# A helical minibinder for a predicted Paulinella hydrolase

Target, a predicted metal-dependent hydrolase from Paulinella (possibly one domain of it): MLNLDLAFEVDCKEYSEEPWTNLIQGPDLWLHLFSHWLRDLETDLFSDSYIETYTLGLRLVNDTEIRLLNKVWRGMDQSTDVLSFPIHECLLLDLIGKDNNKKNISIELGDIIISIDTAARQATEHKYRLEEELHWLASHGMLHLIGFDHPDQKSLNRMLNYQEKLLSKRYHDNSKN

Starting binder, 72 residues: MDEEELLEALEEFRQLAAEAIANADDEELYRLFRSLRKVVLDYFRKNAPKEERYEFRFAFWRSFFYAVERRQ

This is the structural model for those sequences.
Amino acid sequence: MLNLDLAFEVDCKEYSEEPWTNLIQGPDLWLHLFSHWLRDLETDLFSDSYIETYTLGLRLVNDTEIRLLNKVWRGMDQSTDVLSFPIHECLLLDLIGKDNNKKNISIELGDIIISIDTAARQATEHKYRLEEELHWLASHGMLHLIGFDHPDQKSLNRMLNYQEKLLSKRYHDNSKN
Amino acid sequence: MDEEELLEALEEFRQLAAEAIANADDEELYRLFRSLRKVVLDYFRKNAPKEERYEFRFAFWRSFFYAVERRQ
């Protein structure tokens, strides 16, 4: 079974009653969802991988905080829905291809930062539940951490199609409510 | 590395990072964020106990964000 060390933090108390946005239920829900996504990515992209553990950070923040991060990271002084901060500047597949006989390799992916404020507005505008919007943003952020990029329309379409595949598999377990 | 040495290293790093951030222009700030984050997270991933790595990860974010806010 794939091992994921997920660091999860919520810096926005306005949504603490939602399962995916509080520190009581959120850690297990996000751990389960990201673990399934990473398993699918391993199966599809990383044949014969001997990575034992992935490490990932997820932070749910407000618009004020993400606006400042967006200014610093992307040079845009405006809020946004999601930012991804990969640790590695190249595609994860290239890193796995290194010659190494070691087992129990741990790979740090980086951090995903989501504005709950923006996600809630986008969910309302699209007539989605906040949970659905958060899952979309998180999957998008994770693909960026893995090294997906969209410099042109064709690569963007490929990324979005793969993201749709991940979301359609219903990895979260809603029956536990 | 024992816990006391690790905590001292983190505090020294925090102080140096805050000072560098205070003096950086916007382009330098972007480069500092990327460089420092990569170094700090890799170092503590290799040298810190697992349960403390989450704290260091988020402490870095808070220190960086705080220093950026103080520039505004």

The site on the target spans strands bearing Asp5 to Glu9, Arg59, Phe85, Glu108 and Asp111, a loop containing Ile87, and a helical surface with Leu68, Leu69, Val72 and Trp73. All structures and effects on binding here come from a prediction model and are presumably reasonable guesses, not measurements. Each mutant is built on, and compared with, the best design so far, called the incumbent.

## Helix 3 and the target's strands

The first mutant combines F58M and F65L in binder helix 3. The starting design cannot be placed reliably on the target, so neither phenylalanine has known partners. The result is a predicted loss. This mutant has no dependable pose either, leaving no contacts to explain the difference.

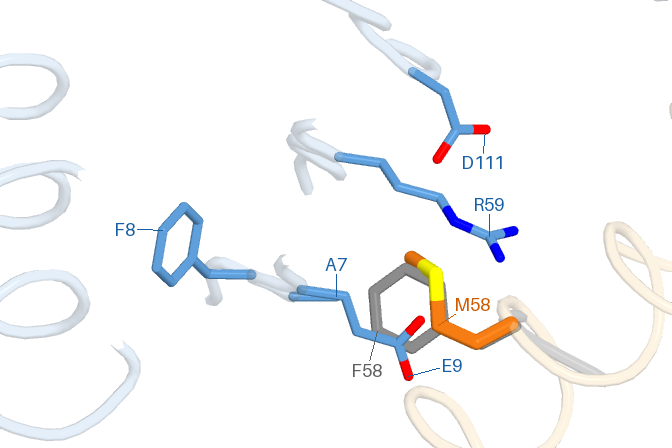
F58M near target Ala7, Phe8, Glu9 and Arg59, with the old side chain gray, the new one orange and target residues blue. Dashes in these pictures mark polar contacts in a single prediction; the text counts only contacts that most of the models share.

Y54H and F65E replace two aromatics in the same helix, again with no known contacts. They are predicted to strengthen binding, and this mutant becomes the incumbent. A defined pose appears: binder His54 hydrogen-bonds to target Asp5 and rests on Ala7. Binder Glu65 forms a salt bridge with target Arg59 and packs against target Leu69 and Glu65, despite the latter's like charge. Matched polar partners probably help locate the helix, though neither change is tested alone.

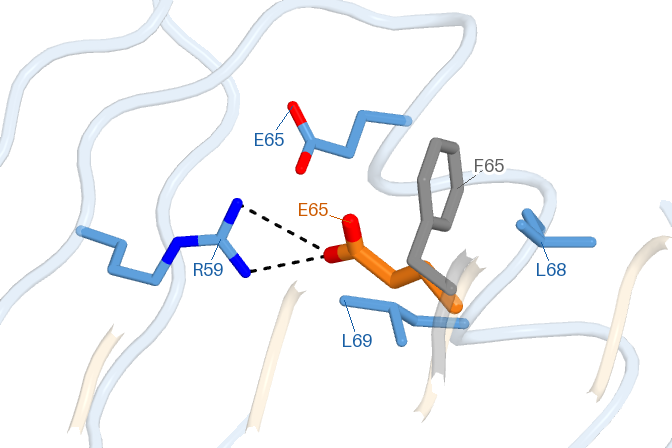
F65E beside target Arg59, Glu65, Leu68 and Leu69.

Next come H54I and W61R. Binder His54 contacts target Asp5 and Ala7, while binder Trp61 lies against target Arg59, Leu69, Phe85 and Asp111, donating a hydrogen bond to the last. The predicted loss is large, and the pose becomes uncertain. Isoleucine cannot make the histidine's hydrogen bond, and arginine would trade a broad ring for a positive charge beside target Arg59. Either could be responsible.

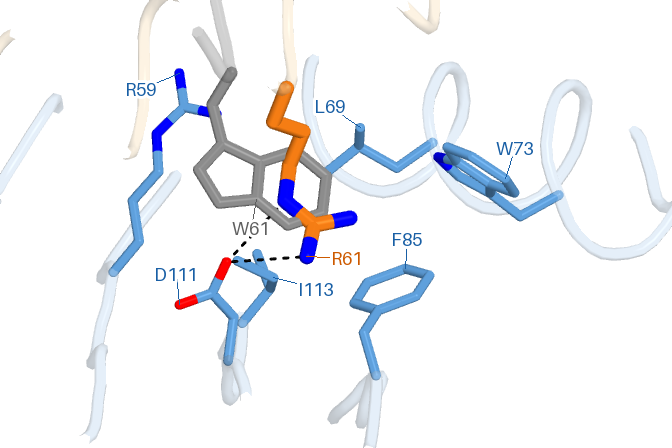
W61R among target Arg59, Leu69, Phe85 and Asp111.

## Helix 2 and the loop around target Ile87

R37H and R53Q remove two binder arginines. Arg37 pairs with target Asp111, packs on Phe85 and Ile87, and hydrogen-bonds to the backbone of Phe85 and Pro86; Arg53 pairs with target Asp5. Predicted binding is essentially unchanged. Binder His37 keeps the packing and hydrogen-bonds to target Asp111, while Gln53 finds no lasting partner. Binder Phe33, Arg34 and Leu41 gain contacts with target Phe85, Trp73 and Ile87, respectively, which may offset the missing salt bridges.

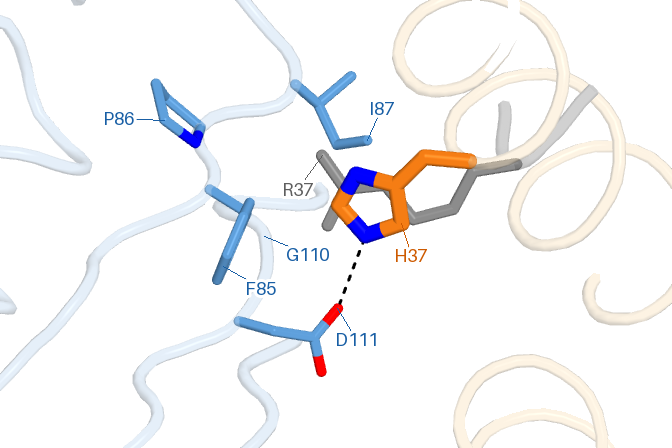
R37H beside target Phe85, Pro86, Ile87 and Asp111.

D26E, Y30M and R37M all fall in helix 2. Binder Asp26 has no steady partner, Tyr30 leans on target Trp73, and Arg37 has the contacts just described. Together they give a predicted gain and are carried forward. Binder Met30 reaches both Trp73 and Phe85 of the target, Met37 keeps only target Ile87, and Glu26 remains free. The like-charged Glu65 residues of the two chains also stop packing together. Flexible methionines may suit this hydrophobic surface, but the credit cannot be divided.

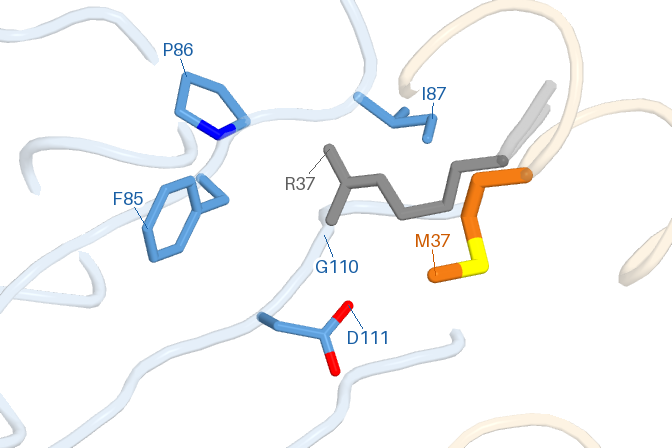
R37M near target Phe85, Ile87 and Asp111.

The following mutant carries R34Q and F58W. Binder Arg34 hydrogen-bonds to the backbone of target Pro86, touches Ile87 and pairs with Glu89; binder Phe58 covers target Ala7, Phe8, Glu9 and Arg59. The prediction hardly moves. Binder Gln34 retains only the backbone bond, and Trp58 adds target Gly57 to the old ring's contacts. The strands seem to have room for a larger aromatic, and the Glu89 salt bridge looks dispensable, unless the two effects cancel.

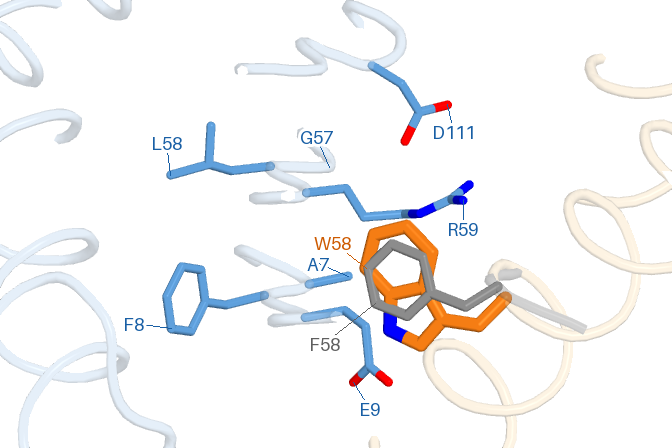
F58W over target Ala7, Phe8, Glu9, Gly57 and Arg59.

## The acidic patch and its surroundings

L41A and R57K both face target Glu108. Binder Leu41 packs against it, while binder Arg57 bridges target Glu108 and Asp111, lies on Gly57 and hydrogen-bonds to the backbone of Gly110. The pair is predicted to weaken binding greatly, and no reliable pose survives. Lysine keeps the charge but lacks the flat guanidinium group that can engage several acceptors at once. That is a plausible cause, as is the packing lost with alanine.

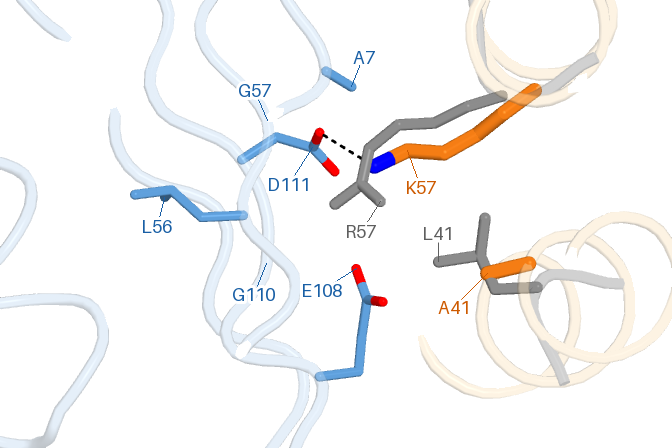
R57K and L41A near target Gly57, Glu108, Gly110 and Asp111.

R34L comes with R45K. Binder Arg34 holds target Pro86, Ile87 and Glu89, whereas Arg45 only grazes target Ser106. Predicted binding stays level. Binder Leu34 packs on target Phe85 instead, and Lys45 hydrogen-bonds to target Ser106. Binder Glu26 and Met30 reach target Val72, and binder Arg31 picks up target Trp73 as Phe33 and Phe64 release it. Position 34 appears to accept either polar or hydrophobic contacts.

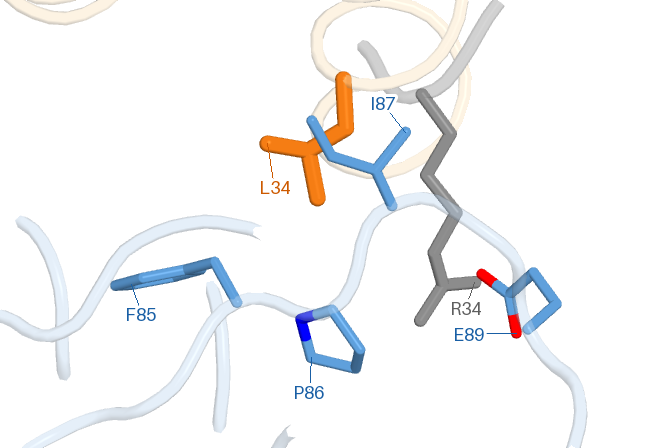
R34L beside target Phe85, Pro86, Ile87 and Glu89.

In K38D and V68M, the outgoing binder residues rest on target Ile87 and Val72, respectively. This mutant shows a predicted loss. Both replacements keep those partners, so the contacts do not explain it. Aspartate is a poor helix former and adds negative charge near an acidic part of the target, which may matter, but the methionine cannot be cleared.

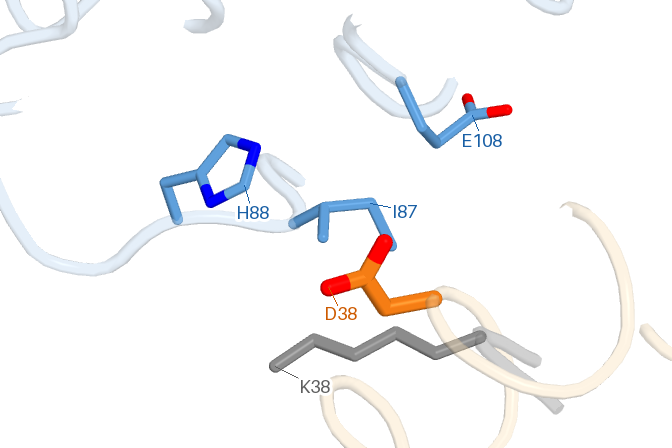
K38D near target Ile87, His88 and Glu108.

M30F and D42E alter binder Met30, which touches target Trp73 and Phe85, and binder Asp42, which has no stable contact. There is no appreciable predicted difference. Binder Phe30 keeps only target Trp73, and Glu42 stays unengaged. The position seems tolerant of different large hydrophobic side chains.

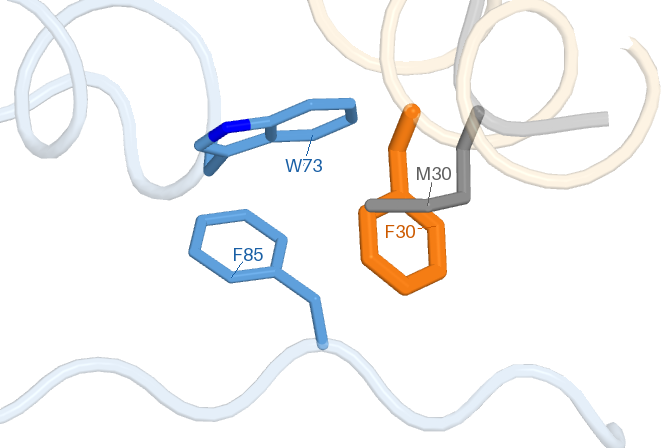
M30F beside target Trp73 and Phe85.

K38R and F58P replace binder Lys38, on target Ile87, and binder Phe58, on target Ala7 to Glu9 and Arg59. A large predicted loss follows, and the binder can no longer be placed with confidence. Proline is the likelier culprit, since it removes the ring and breaks backbone hydrogen bonding within helix 3. The arginine change is conservative, though not tested separately.

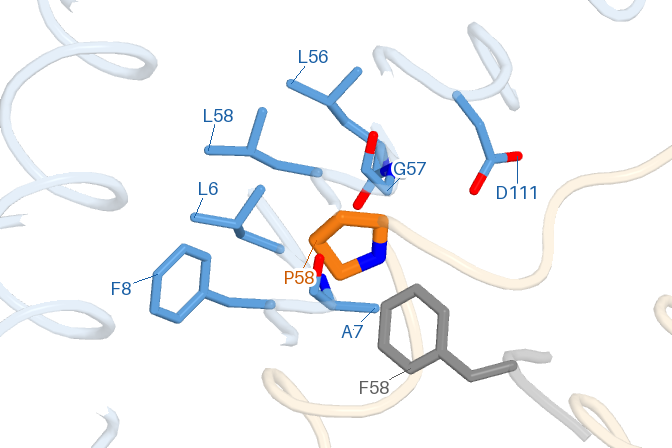
F58P near target Ala7, Phe8 and Gly57, with the mutant superimposed on the incumbent's pose.

## The rim of the interface

V40G and R45Q involve binder Val40, which has no regular contact, and Arg45, which brushes target Ser106. They bring a predicted gain, making this the incumbent. Binder Gly40 has no partner, and Gln45 only skims target Thr55 and Ser106. Elsewhere, binder Met30, Arg34 and Trp61 gain packing on target Val72, Trp73 and Arg59, respectively. Binder Arg34 loses its bridge to target Glu89, and binder Phe33 and Phe64 leave target Trp73. The benefit may come indirectly, through a reseating of the helices.

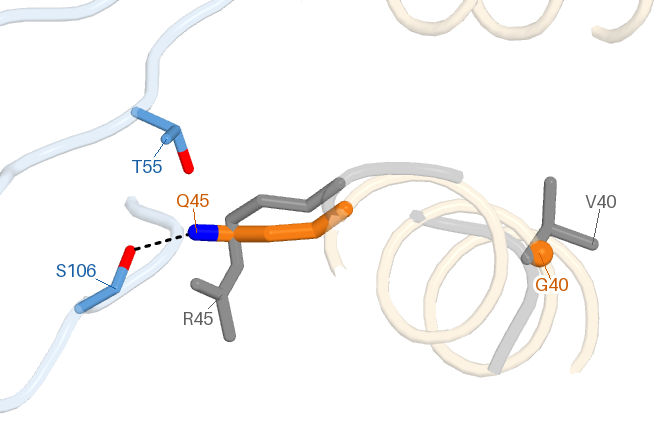
R45Q and V40G, with target Thr55 and Ser106.

M37K and K38H change adjacent binder residues that both lie on target Ile87. The mutant is predicted to weaken binding sharply. Both new side chains still touch Ile87, and binder Lys37 adds a salt bridge to target Asp111. Binder Met30 loses target Val72, and target Trp73 exchanges binder Arg34 for Phe64. These modest shifts do not account for so large a drop.

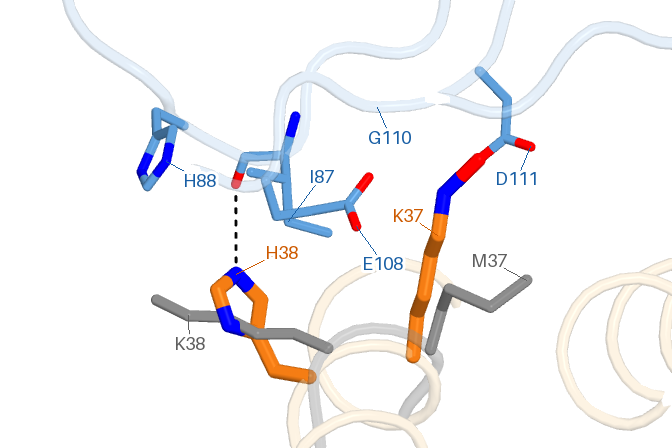
M37K and K38H near target Ile87, His88 and Asp111.

F44V and V68L replace binder Phe44, which makes no persistent contact, and binder Val68, which meets target Leu68 and Val72. The outcome is a predicted gain, and both changes are kept. Binder Val44 stays off the target, and binder Leu68 has the same partners as the valine. Leucine favors helices more than valine and may fit this patch more snugly, but the contacts offer no explanation and F44V may contribute.

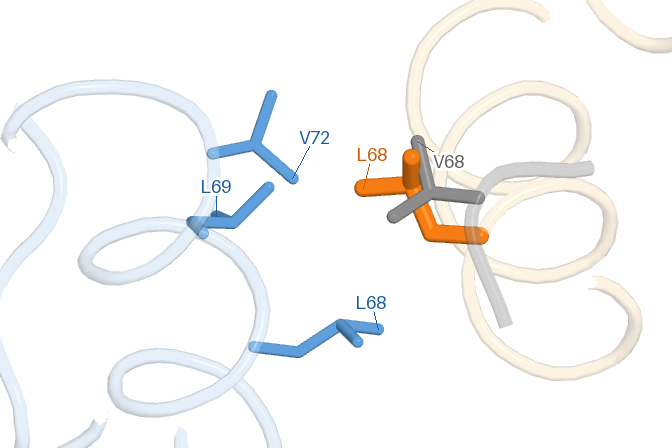
V68L against target Leu68, Leu69 and Val72.

K38H is now joined by Y66R and E69R. Binder Lys38 sits on target Ile87, Tyr66 has no steady partner, and Glu69 scarcely reaches target Leu68. The predicted effect is neutral. Binder His38 keeps target Ile87, Arg66 remains free, and Arg69 packs on target Leu68. These peripheral positions seem to tolerate a shift in charge.

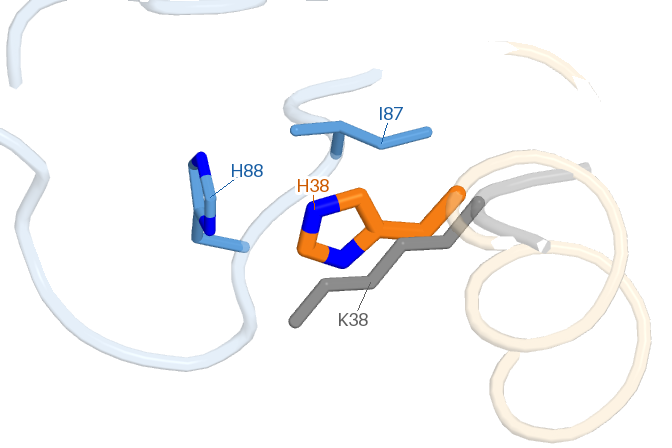
K38H beside target Ile87 and His88.

Q15E accompanies M37K and K38H. Binder Gln15, in helix 1, has no lasting contact, while Met37 and Lys38 pack on target Ile87. Predicted binding is about the same as the incumbent's. Both replacements in helix 2 keep target Ile87, and binder Lys37 again pairs with target Asp111. Binder Arg34 and Arg57 gain target Glu89 and Leu56, respectively, and binder Lys50 leaves target Asp5. The earlier penalty for M37K with K38H evidently depends on context: Q15E, F44V and V68L all distinguish this mutant from that one.

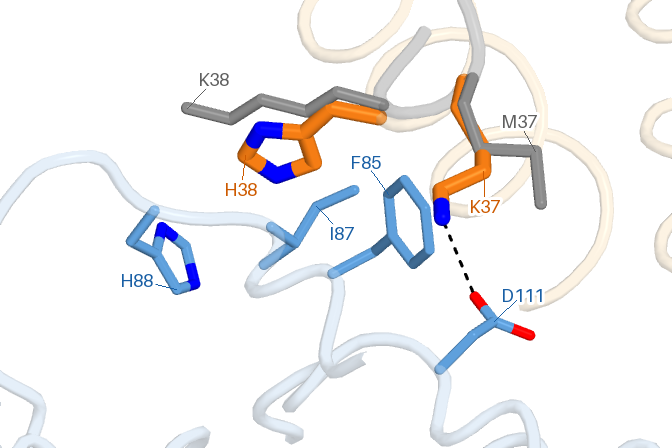
M37K and K38H with target Phe85, Ile87, His88 and Asp111.

## What the target wants

The best design overall carries D26E, Y30M, R37M, V40G, F44V, R45Q, Y54H, F65E and V68L. It has a confidently modelled interface and is predicted to bind far better than the start.

Final binder: MDEEELLEALEEFRQLAAEAIANADEEELMRLFRSLMKVGLDYVQKNAPKEERHEFRFAFWRSFEYALERRQ

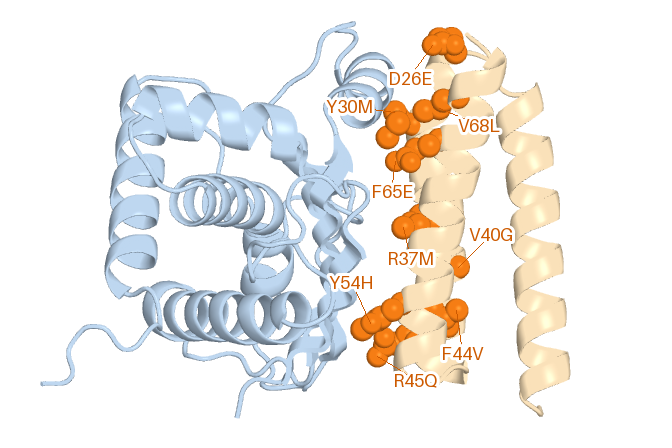
The whole final complex, with the target pale blue, the binder pale orange and side chains that differ from the start as orange spheres.

The predictions favor an interface carried by binder helix 3. It offers His54 to target Asp5, Arg57 to target Glu108 and Asp111, an aromatic at 58 to target Ala7 through Glu9, and Glu65 to target Arg59. Binder Trp61 sits centrally, against target Arg59, Leu69, Phe85, Asp111 and Ile113. Binder Arg53 and Arg62 add salt bridges to target Asp5 and Glu9, though the former appears optional.

Hydrophobic side chains are favored around that core: a large one at binder position 30 for target Trp73, methionine at 37 for target Ile87, leucine at 41 against target Glu108, and leucine at 68 for target Leu68 and Val72. Binder positions 34, 66 and 69 look permissive, and an added salt bridge does not by itself bring a predicted gain.

The predictions argue against proline in helix 3, against replacing binder His54 and Trp61 or Leu41 and Arg57, and more tentatively against aspartate at 38. Each warning rests on changes made in pairs, so the share of any single residue remains an inference.